# Tuning a minibinder against a DUF7668 domain

How can a small helical protein grip a surface that mixes greasy side chains, charges and exposed backbone? Covering nonpolar groups generally favors association, but each polar group buried alongside them needs a partner to replace the water it loses. That is the problem posed by this site on a DUF7668 domain-containing protein from Alphaproteobacteria, where strands are flanked by loops and helices.

Target sequence: MTEVPVLKDADASHPVPTIWRSSLTHLVEMVAGMLPSEEPGPFAMDDLIRWRSNISRYGASIGGVPDESWETSVVQWMDGYWDVLVDLFSADGQRTDLVMSVQIFESESGYEFKVDSIHVP

The starting minibinder, 68 residues long: RNRLSLQELVKERSREALKNPFYGEDSFVWLYKKAKEFVAAKGDEEARRLAAELAAEYERRFGEPIPQ

Computed backbone of the complex, before any changes:
Amino acid sequence: MTEVPVLKDADASHPVPTIWRSSLTHLVEMVAGMLPSEEPGPFAMDDLIRWRSNISRYGASIGGVPDESWETSVVQWMDGYWDVLVDLFSADGQRTDLVMSVQIFESESGYEFKVDSIHVP
Amino acid sequence: RNRLSLQELVKERSREALKNPFYGEDSFVWLYKKAKEFVAAKGDEEARRLAAELAAEYERRFGEPIPQ
Repeated sequence: MTEVPVLKDADASHPVPTIWRSSLTHLVEMVAGMLPSEEPGPFAMDDLIRWRSNISRYGASIGGVPDESWETSVVQWMDGYWDVLVDLFSADGQRTDLVMSVQIFESESGYEFKVDSIHVP
Repeated sequence: RNRLSLQELVKERSREALKNPFYGEDSFVWLYKKAKEFVAAKGDEEARRLAAELAAEYERRFGEPIPQ
């Protein structure tokens, strides 16, 4: 089993650290409406509506984050936080052009995750 | 998707956004903010030029100044 470490390298992107993957997957599942929880969860309702509108305009349903996503998803240290781009897959398992951009900050208790955007070209 | 440095990814996507009329508001805003961050952090002159172009094209396409 290979763990991907957390790195503070402002000059290159890296694979997403293993310790963040479950939290990032959970965020994708919340946006995709896959969880039996009250909405909007940790999100502003207006953001959630906007992100779902972006996904709908793309023409696909977003599903969970398969292991294949971590082969291409990236993070880079931005001198105060990490910028993560999670590559999104459709509900039927096909790669899309959509990404979920997440900012990750250190805190006294670990890491805090802020979804920044979901966008399509 | 190739795993590029974020700087190179932002530049590549910014050039595409400027050419492709179907790029949406959230894509422009994200690219603009990242380009500005690389200008501030690294003095990246190409990122400076692209940020200016993105802001101008955003206003042309969407009718409002690009949000900061």

Every structure and binding outcome here is computed rather than measured. Each candidate is made from the current lead, the best design so far, and compared with it. Mutations always refer to binder residues.

## L6T

Compared with the starting design, the binder carrying L6T shows a large loss of predicted affinity. In the first helix, L6 packs against target Q76 and D83 while its backbone hydrogen-bonds to Q76. Threonine is shorter, more polar and less suited to helices, any of which could matter. The candidate has no reliable docked structure, and leucine stays.

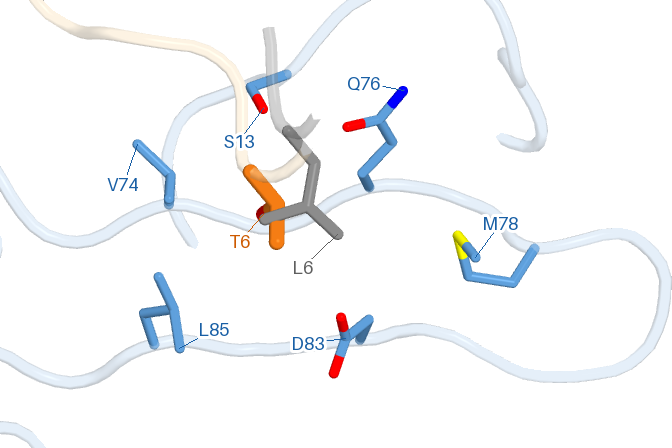
L6T near target Q76, M78 and D83, with the old side chain gray, the new one orange and target residues blue. Only one of the repeated predictions is pictured each time, with dashes for its possible hydrogen bonds; the discussion ignores those that don't recur across predictions.

## S27T

Here S27T lowers predicted binding. S27, in the second helix, hydrogen-bonds to the backbone of target V120, and threonine keeps that bond. Elsewhere, binder Q7 loses its bond to the target A10 backbone, and binder E37 leaves target M78. The added methyl may shift how the helix sits, so serine stays.

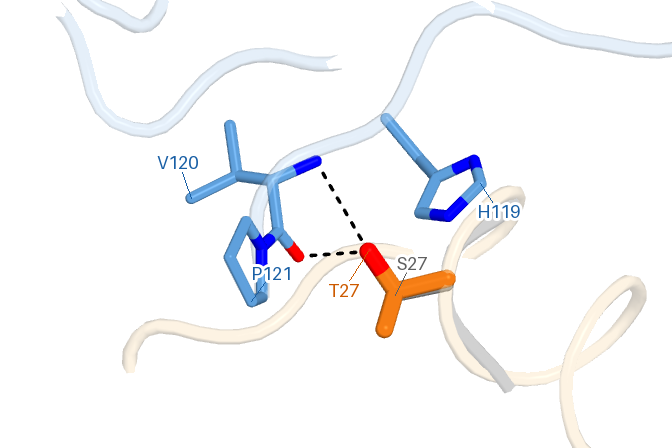
S27T beside target H119, V120 and P121.

## L6A

With L6A, the binder is predicted to hold the target far less firmly, and no dependable pose emerges. Alanine suits helices and keeps the backbone group that bonds to target Q76, but lacks leucine's reach. Together with L6T, this suggests that side-chain bulk matters here. The lead is unchanged.

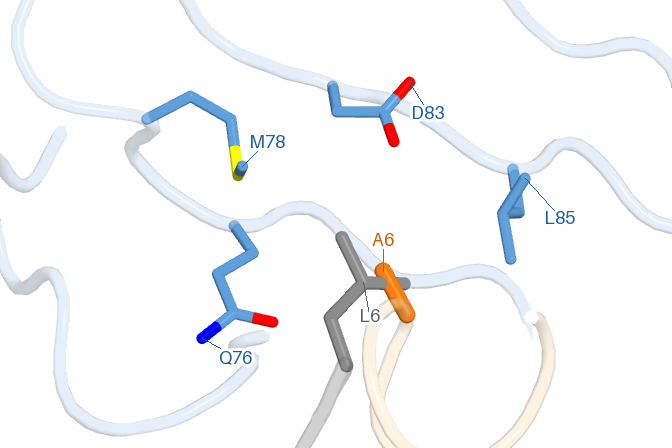
L6A with target Q76, M78, D83 and L85.

## L4I and S27G

After L4I and S27G, the binder is expected to show a large drop in affinity. L4, in the opening loop, bonds through its backbone to target S13, and isoleucine adds branching beside that backbone. Glycine removes the hydroxyl facing target V120 and can loosen the second helix. With no trustworthy pose, the two effects cannot be separated, and neither mutation is kept.

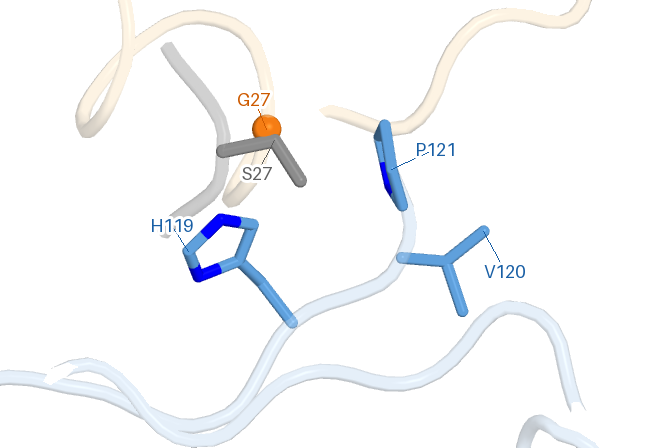
S27G near target H119, V120 and P121.

## R1Q and K34E

After R1Q and K34E, the binder likely binds far more loosely. The N-terminal R1 only grazes target T72. K34, in the second helix, hydrogen-bonds to target Y81 and forms a salt bridge with target D83. Glutamate would set one negative charge against another, making K34E the likelier cause, though it is not tested alone. The complex cannot be modelled reliably, and both mutations are dropped.

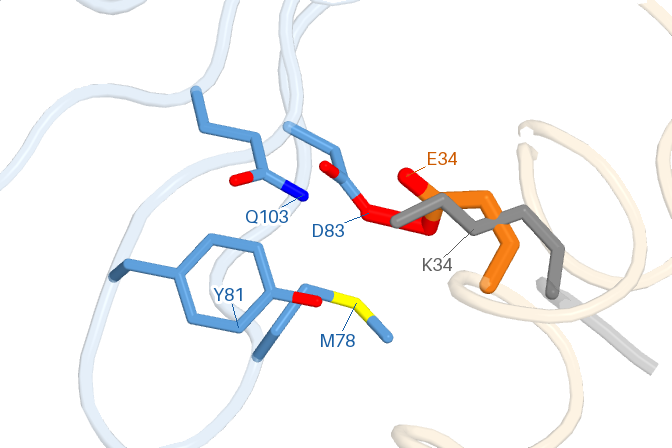
K34E among target M78, Y81, D83 and Q103.

## D26N

The next candidate, D26N, is predicted to be a much looser binder than the current lead. D26, in the second helix, makes a salt bridge with target R50 and a hydrogen bond with target N54. Asparagine has similar size and can still hydrogen-bond, yet gives no convincing pose. The negative charge is therefore probably what counts, and aspartate stays.

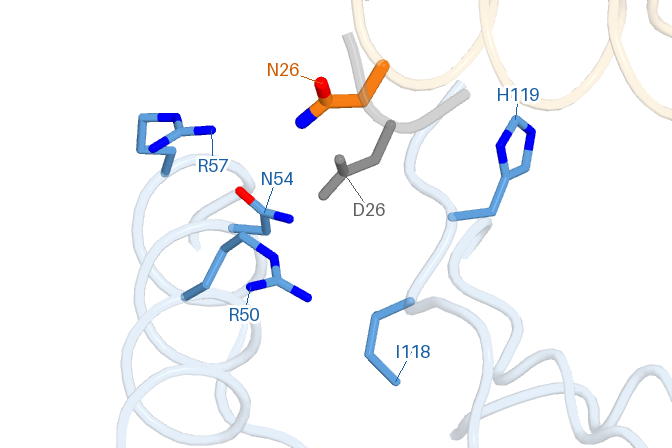
D26N with target R50, N54 and R57.

## L6Y and W30F

Relative to the current lead, the binder carrying L6Y and W30F loses predicted affinity. Y6 spreads onto target V74, V84 and L85, while its backbone bond moves from target Q76 to S13 and the opening loop rearranges. In the second helix, F30 still packs on target L85, S101 and H119, but lacks the ring NH that lets tryptophan bond to S101. Either change could outweigh the broader packing, and neither is kept.

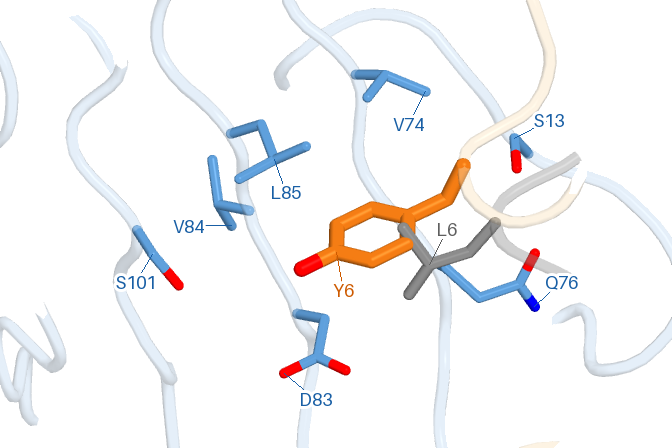
L6Y with target S13, V74, Q76, D83 and L85.

## S5P

Here S5P greatly raises predicted binding. Position 5 lies in the loop just before the first helix, and both residues merely brush target D11, A12, S13 and Q76. Binder Q7 loses its bond to the target A10 backbone, while binder E37 no longer sits near the like-charged target D83. These shifts hardly explain so large a gain. Proline restricts the backbone and often suits the start of a helix, so it may hold neighboring L6 ready to bind. This candidate becomes the current lead.

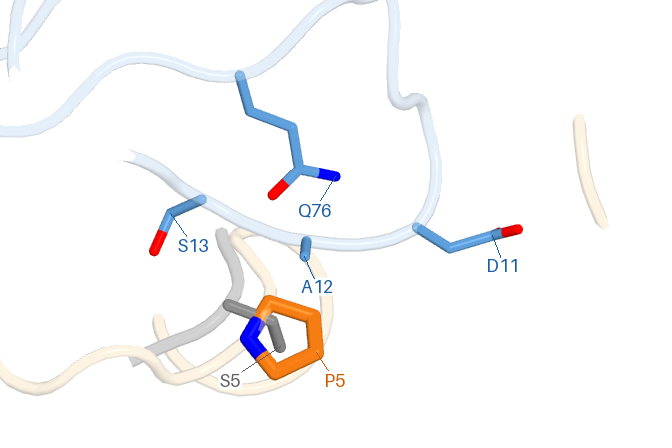
S5P beside target D11, A12, S13 and Q76.

## Q7R and L9F

With Q7R and L9F, both in the first helix, the binder is predicted to hold the target more firmly. Neither residue at position 7 makes a lasting contact. L9 only skims target L85, whereas F9 packs against both L85 and P121, and binder L6 now reaches target M78. An aromatic ring covering this nonpolar patch is the plausible explanation, although the pairing leaves the credit uncertain. Both mutations are carried forward.

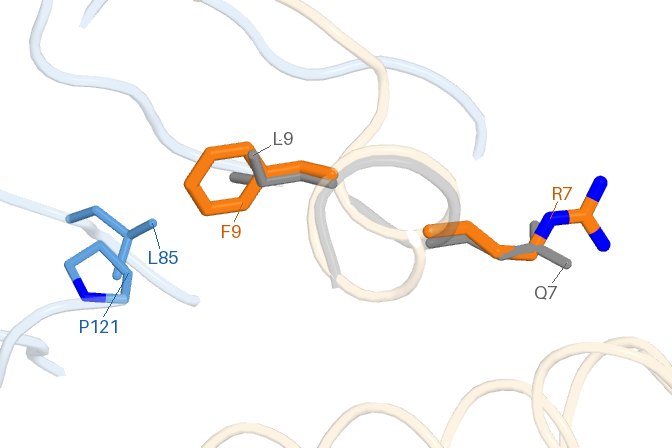
L9F and Q7R, with target L85 and P121.

## R13L and Y23F

After R13L and Y23F, the binder is expected to fall far below the lead in affinity. In the current lead, R13 of the first helix and Y23 of the following loop each pack on target P121 and hydrogen-bond to its backbone. Both replacements lack side-chain donors, which may leave the target's chain end without polar partners. No reliable pose is found, and both are dropped.

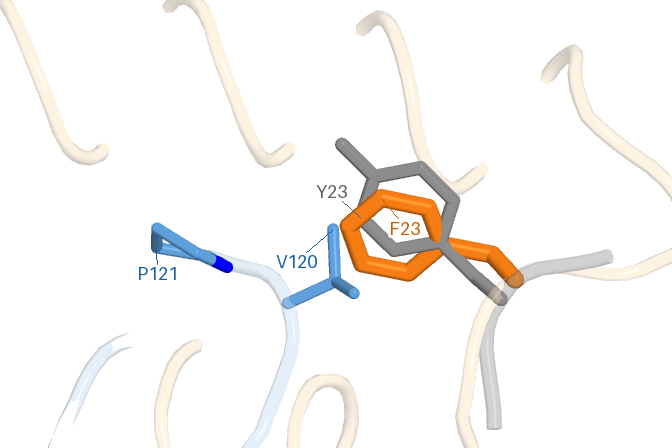
Y23F laid onto the earlier design's pose, near target V120 and P121.

## Y23G and F38I

After Y23G and F38I, the binder likely binds far more weakly. Glycine strips away the side chain resting on target P121 and makes the loop more flexible. In the second helix, isoleucine replaces the ring that packs on target M78, and methionine often favors aromatic neighbors. Either loss could explain the lack of a credible complex. The lead stands.

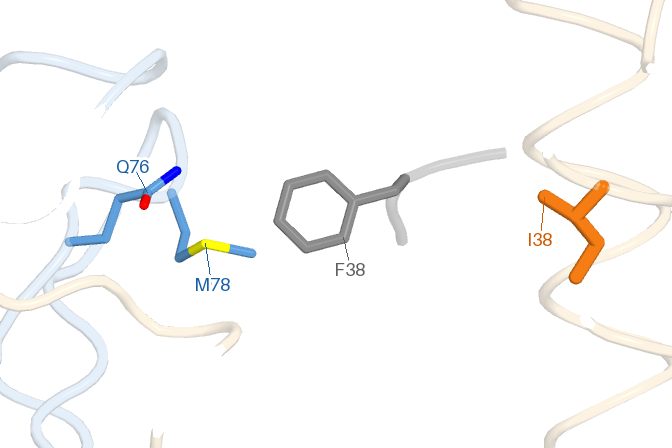
F38I laid onto the earlier design's pose, near target Q76 and M78.

## R13I

Tested alone, R13I gives a much looser predicted binder. Isoleucine hardly reaches target P121, losing arginine's packing and hydrogen bond. Binder Y23 and K34 also lose their bonds to target P121 and Y81, respectively. Binder K33 gains a salt bridge with target D116 but approaches the like-charged target K114. Position 13 seems to need length, positive charge or both, and arginine stays.

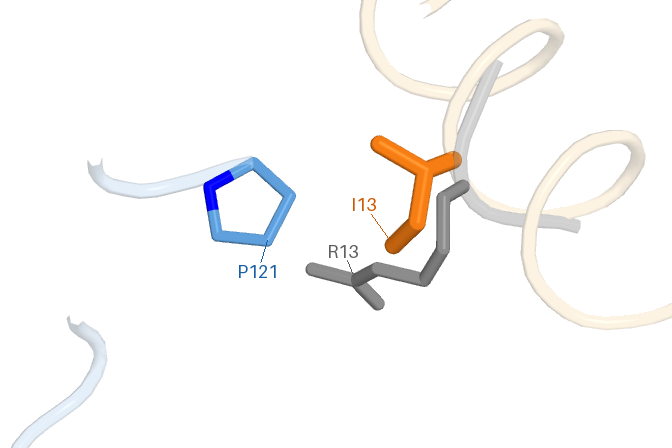
R13I beside target P121.

## L4V and P5Q

Against the current lead, the binder carrying L4V and P5Q shows about the same predicted affinity. V4 loses the backbone bond to target S13, but Q5 packs on target A12 and S13 and bonds to the S13 backbone. Binder L6 also switches its backbone bond from target Q76 to S13. These new contacts may offset the loss of proline's rigidity. The lead keeps L4 and P5.

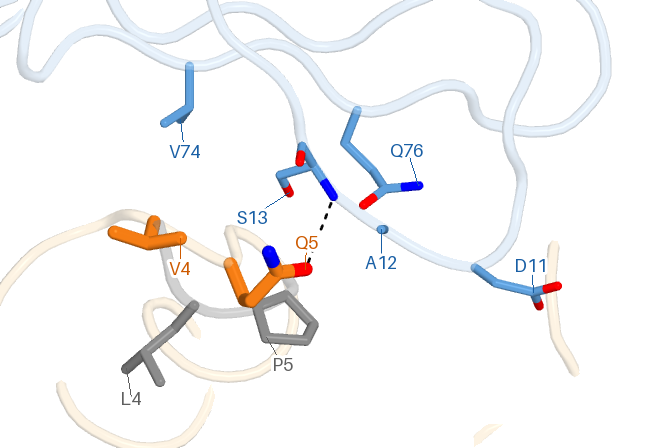
P5Q and L4V with target D11, A12, S13, V74 and Q76.

## L6M and E37K

Here L6M and E37K keep predicted binding roughly steady. M6 preserves the backbone bond and packing at target Q76, trading target M78 and D83 for L85. This fits a need for a sizeable nonpolar side chain. In the second helix, K37 packs on target M78 and Y81 as glutamate does, but bonds to the M78 backbone instead of Y81. Binder K34 also loses its bond to target Y81. The exchanges appear to balance, and neither mutation is adopted.

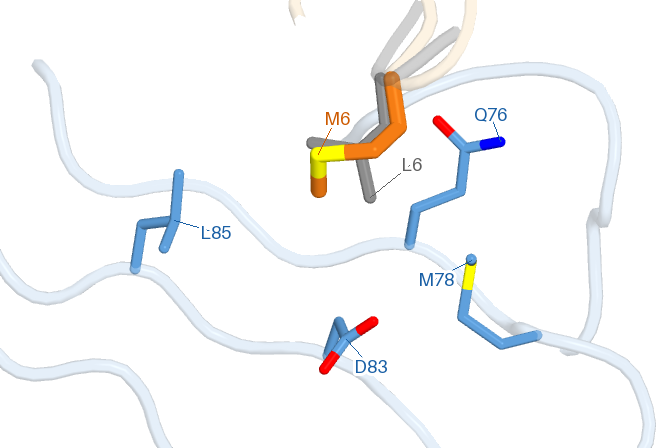
L6M with target Q76, M78, D83 and L85.

## L31K

With L31K, the binder is predicted to grip the target more firmly. L31, in the second helix, has no stable target contact. Lysine packs on target P121 and hydrogen-bonds to the backbone of target V120, so its long hydrocarbon stem and charged tip both appear useful. Binder F22 gains packing on target Y58, while binder Y23 gives up its P121 contacts, suggesting that those are replaceable. This candidate becomes the current lead.

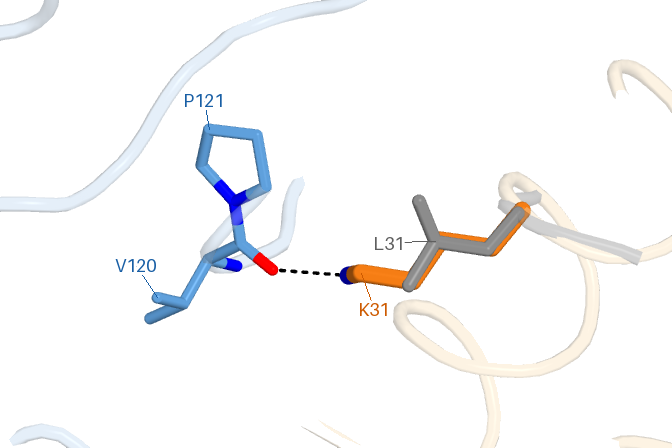
L31K beside target V120 and P121.

## R3T and F9N

After R3T and F9N, the binder is expected to show a steep loss of affinity. In the opening loop, R3 packs on target P15 and V74 and bonds through its backbone to target S13. F9 covers target L85 and P121. Neither short, polar replacement keeps a steady contact, and binder K31 and K34 also lose packing. Both mutations probably cost something, in unknown shares, and both are dropped.

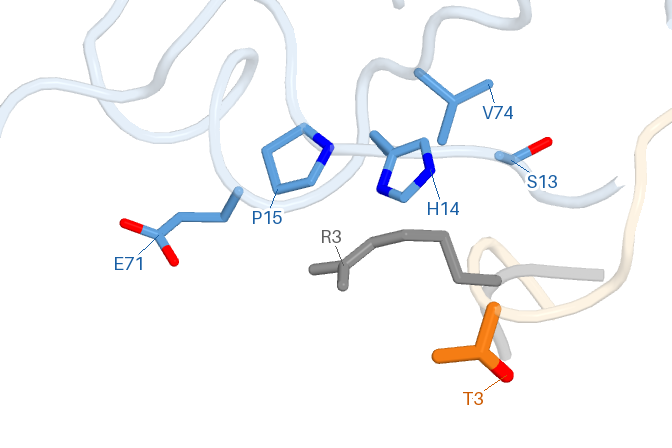
R3T with target S13, H14, P15, E71 and V74.

## R13K

After R13K, the binder likely binds much as before. Lysine retains packing on target P121 but not the hydrogen bond, and binder F22 leaves target Y58. Set beside R13I, this suggests that a long, positive side chain matters more than that particular bond, at least with K31 present. Arginine stays.

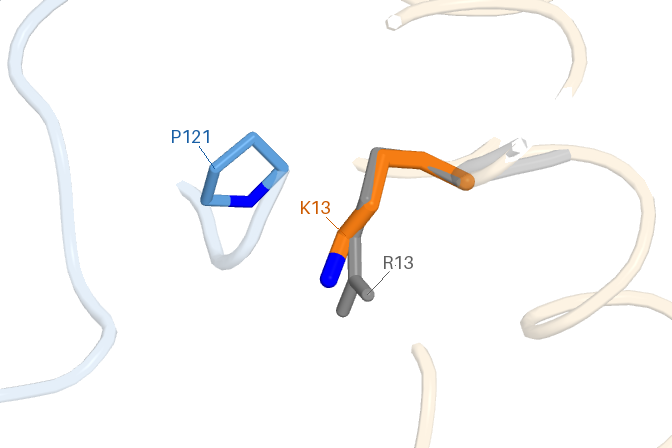
R13K beside target P121.

## V29T and A47L

The candidate with V29T and A47L is predicted to be about as tight a binder as the current lead. These positions, in the second and third helices, make no persistent target contact before or after mutation. Binder E25 gains a salt bridge with target R57, without evident benefit. Neither mutation is kept.

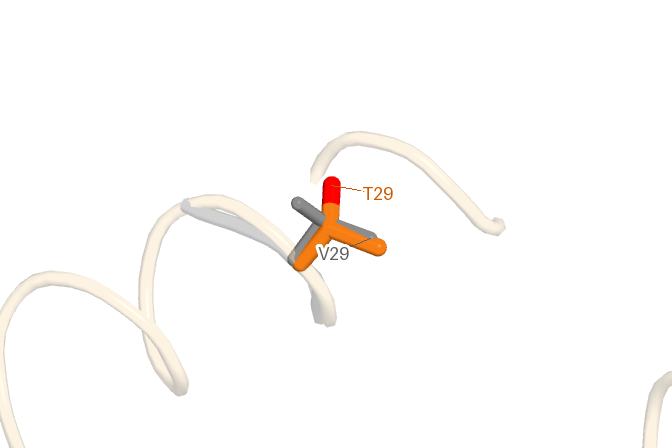
V29T, with no target residue close enough to be drawn.

## What this target wants from a binder

The best design carries S5P, Q7R, L9F and L31K. Its modelled interface is confident, and its predicted binding is far better than the start's.

Final sequence: RNRLPLREFVKERSREALKNPFYGEDSFVWKYKKAKEFVAAKGDEEARRLAAELAAEYERRFGEPIPQ

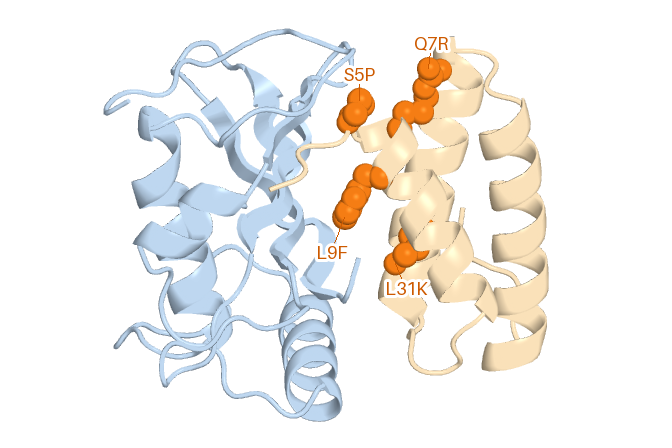
The final complex, with the target pale blue, the binder pale orange and side chains that differ from the start as orange spheres.

At the binder's N-terminal end, the predictions favor proline at position 5, though glutamine is tolerated alongside V4. Position 6 suits leucine, or methionine alongside K37, against target Q76. Paired mutations also support R3 on target P15 and V74, and F9 on target L85 and P121.

Around target V120 and P121, the predictions favor long, positive side chains, with arginine or lysine at binder position 13 and lysine at 31, plus a small serine at 27. Binder D26 supplies the negative charge for target R50. Binder W30 on target L85, S101 and H119, K34 against target D83, and F38 on target M78 also appear worth preserving, although each is changed only in a pair.

The changes to avoid, by these predictions, are shrinking position 6, putting a branched nonpolar residue at 13, neutralizing 26, replacing serine 27 with threonine and, probably, placing an acid at 34 opposite target D83.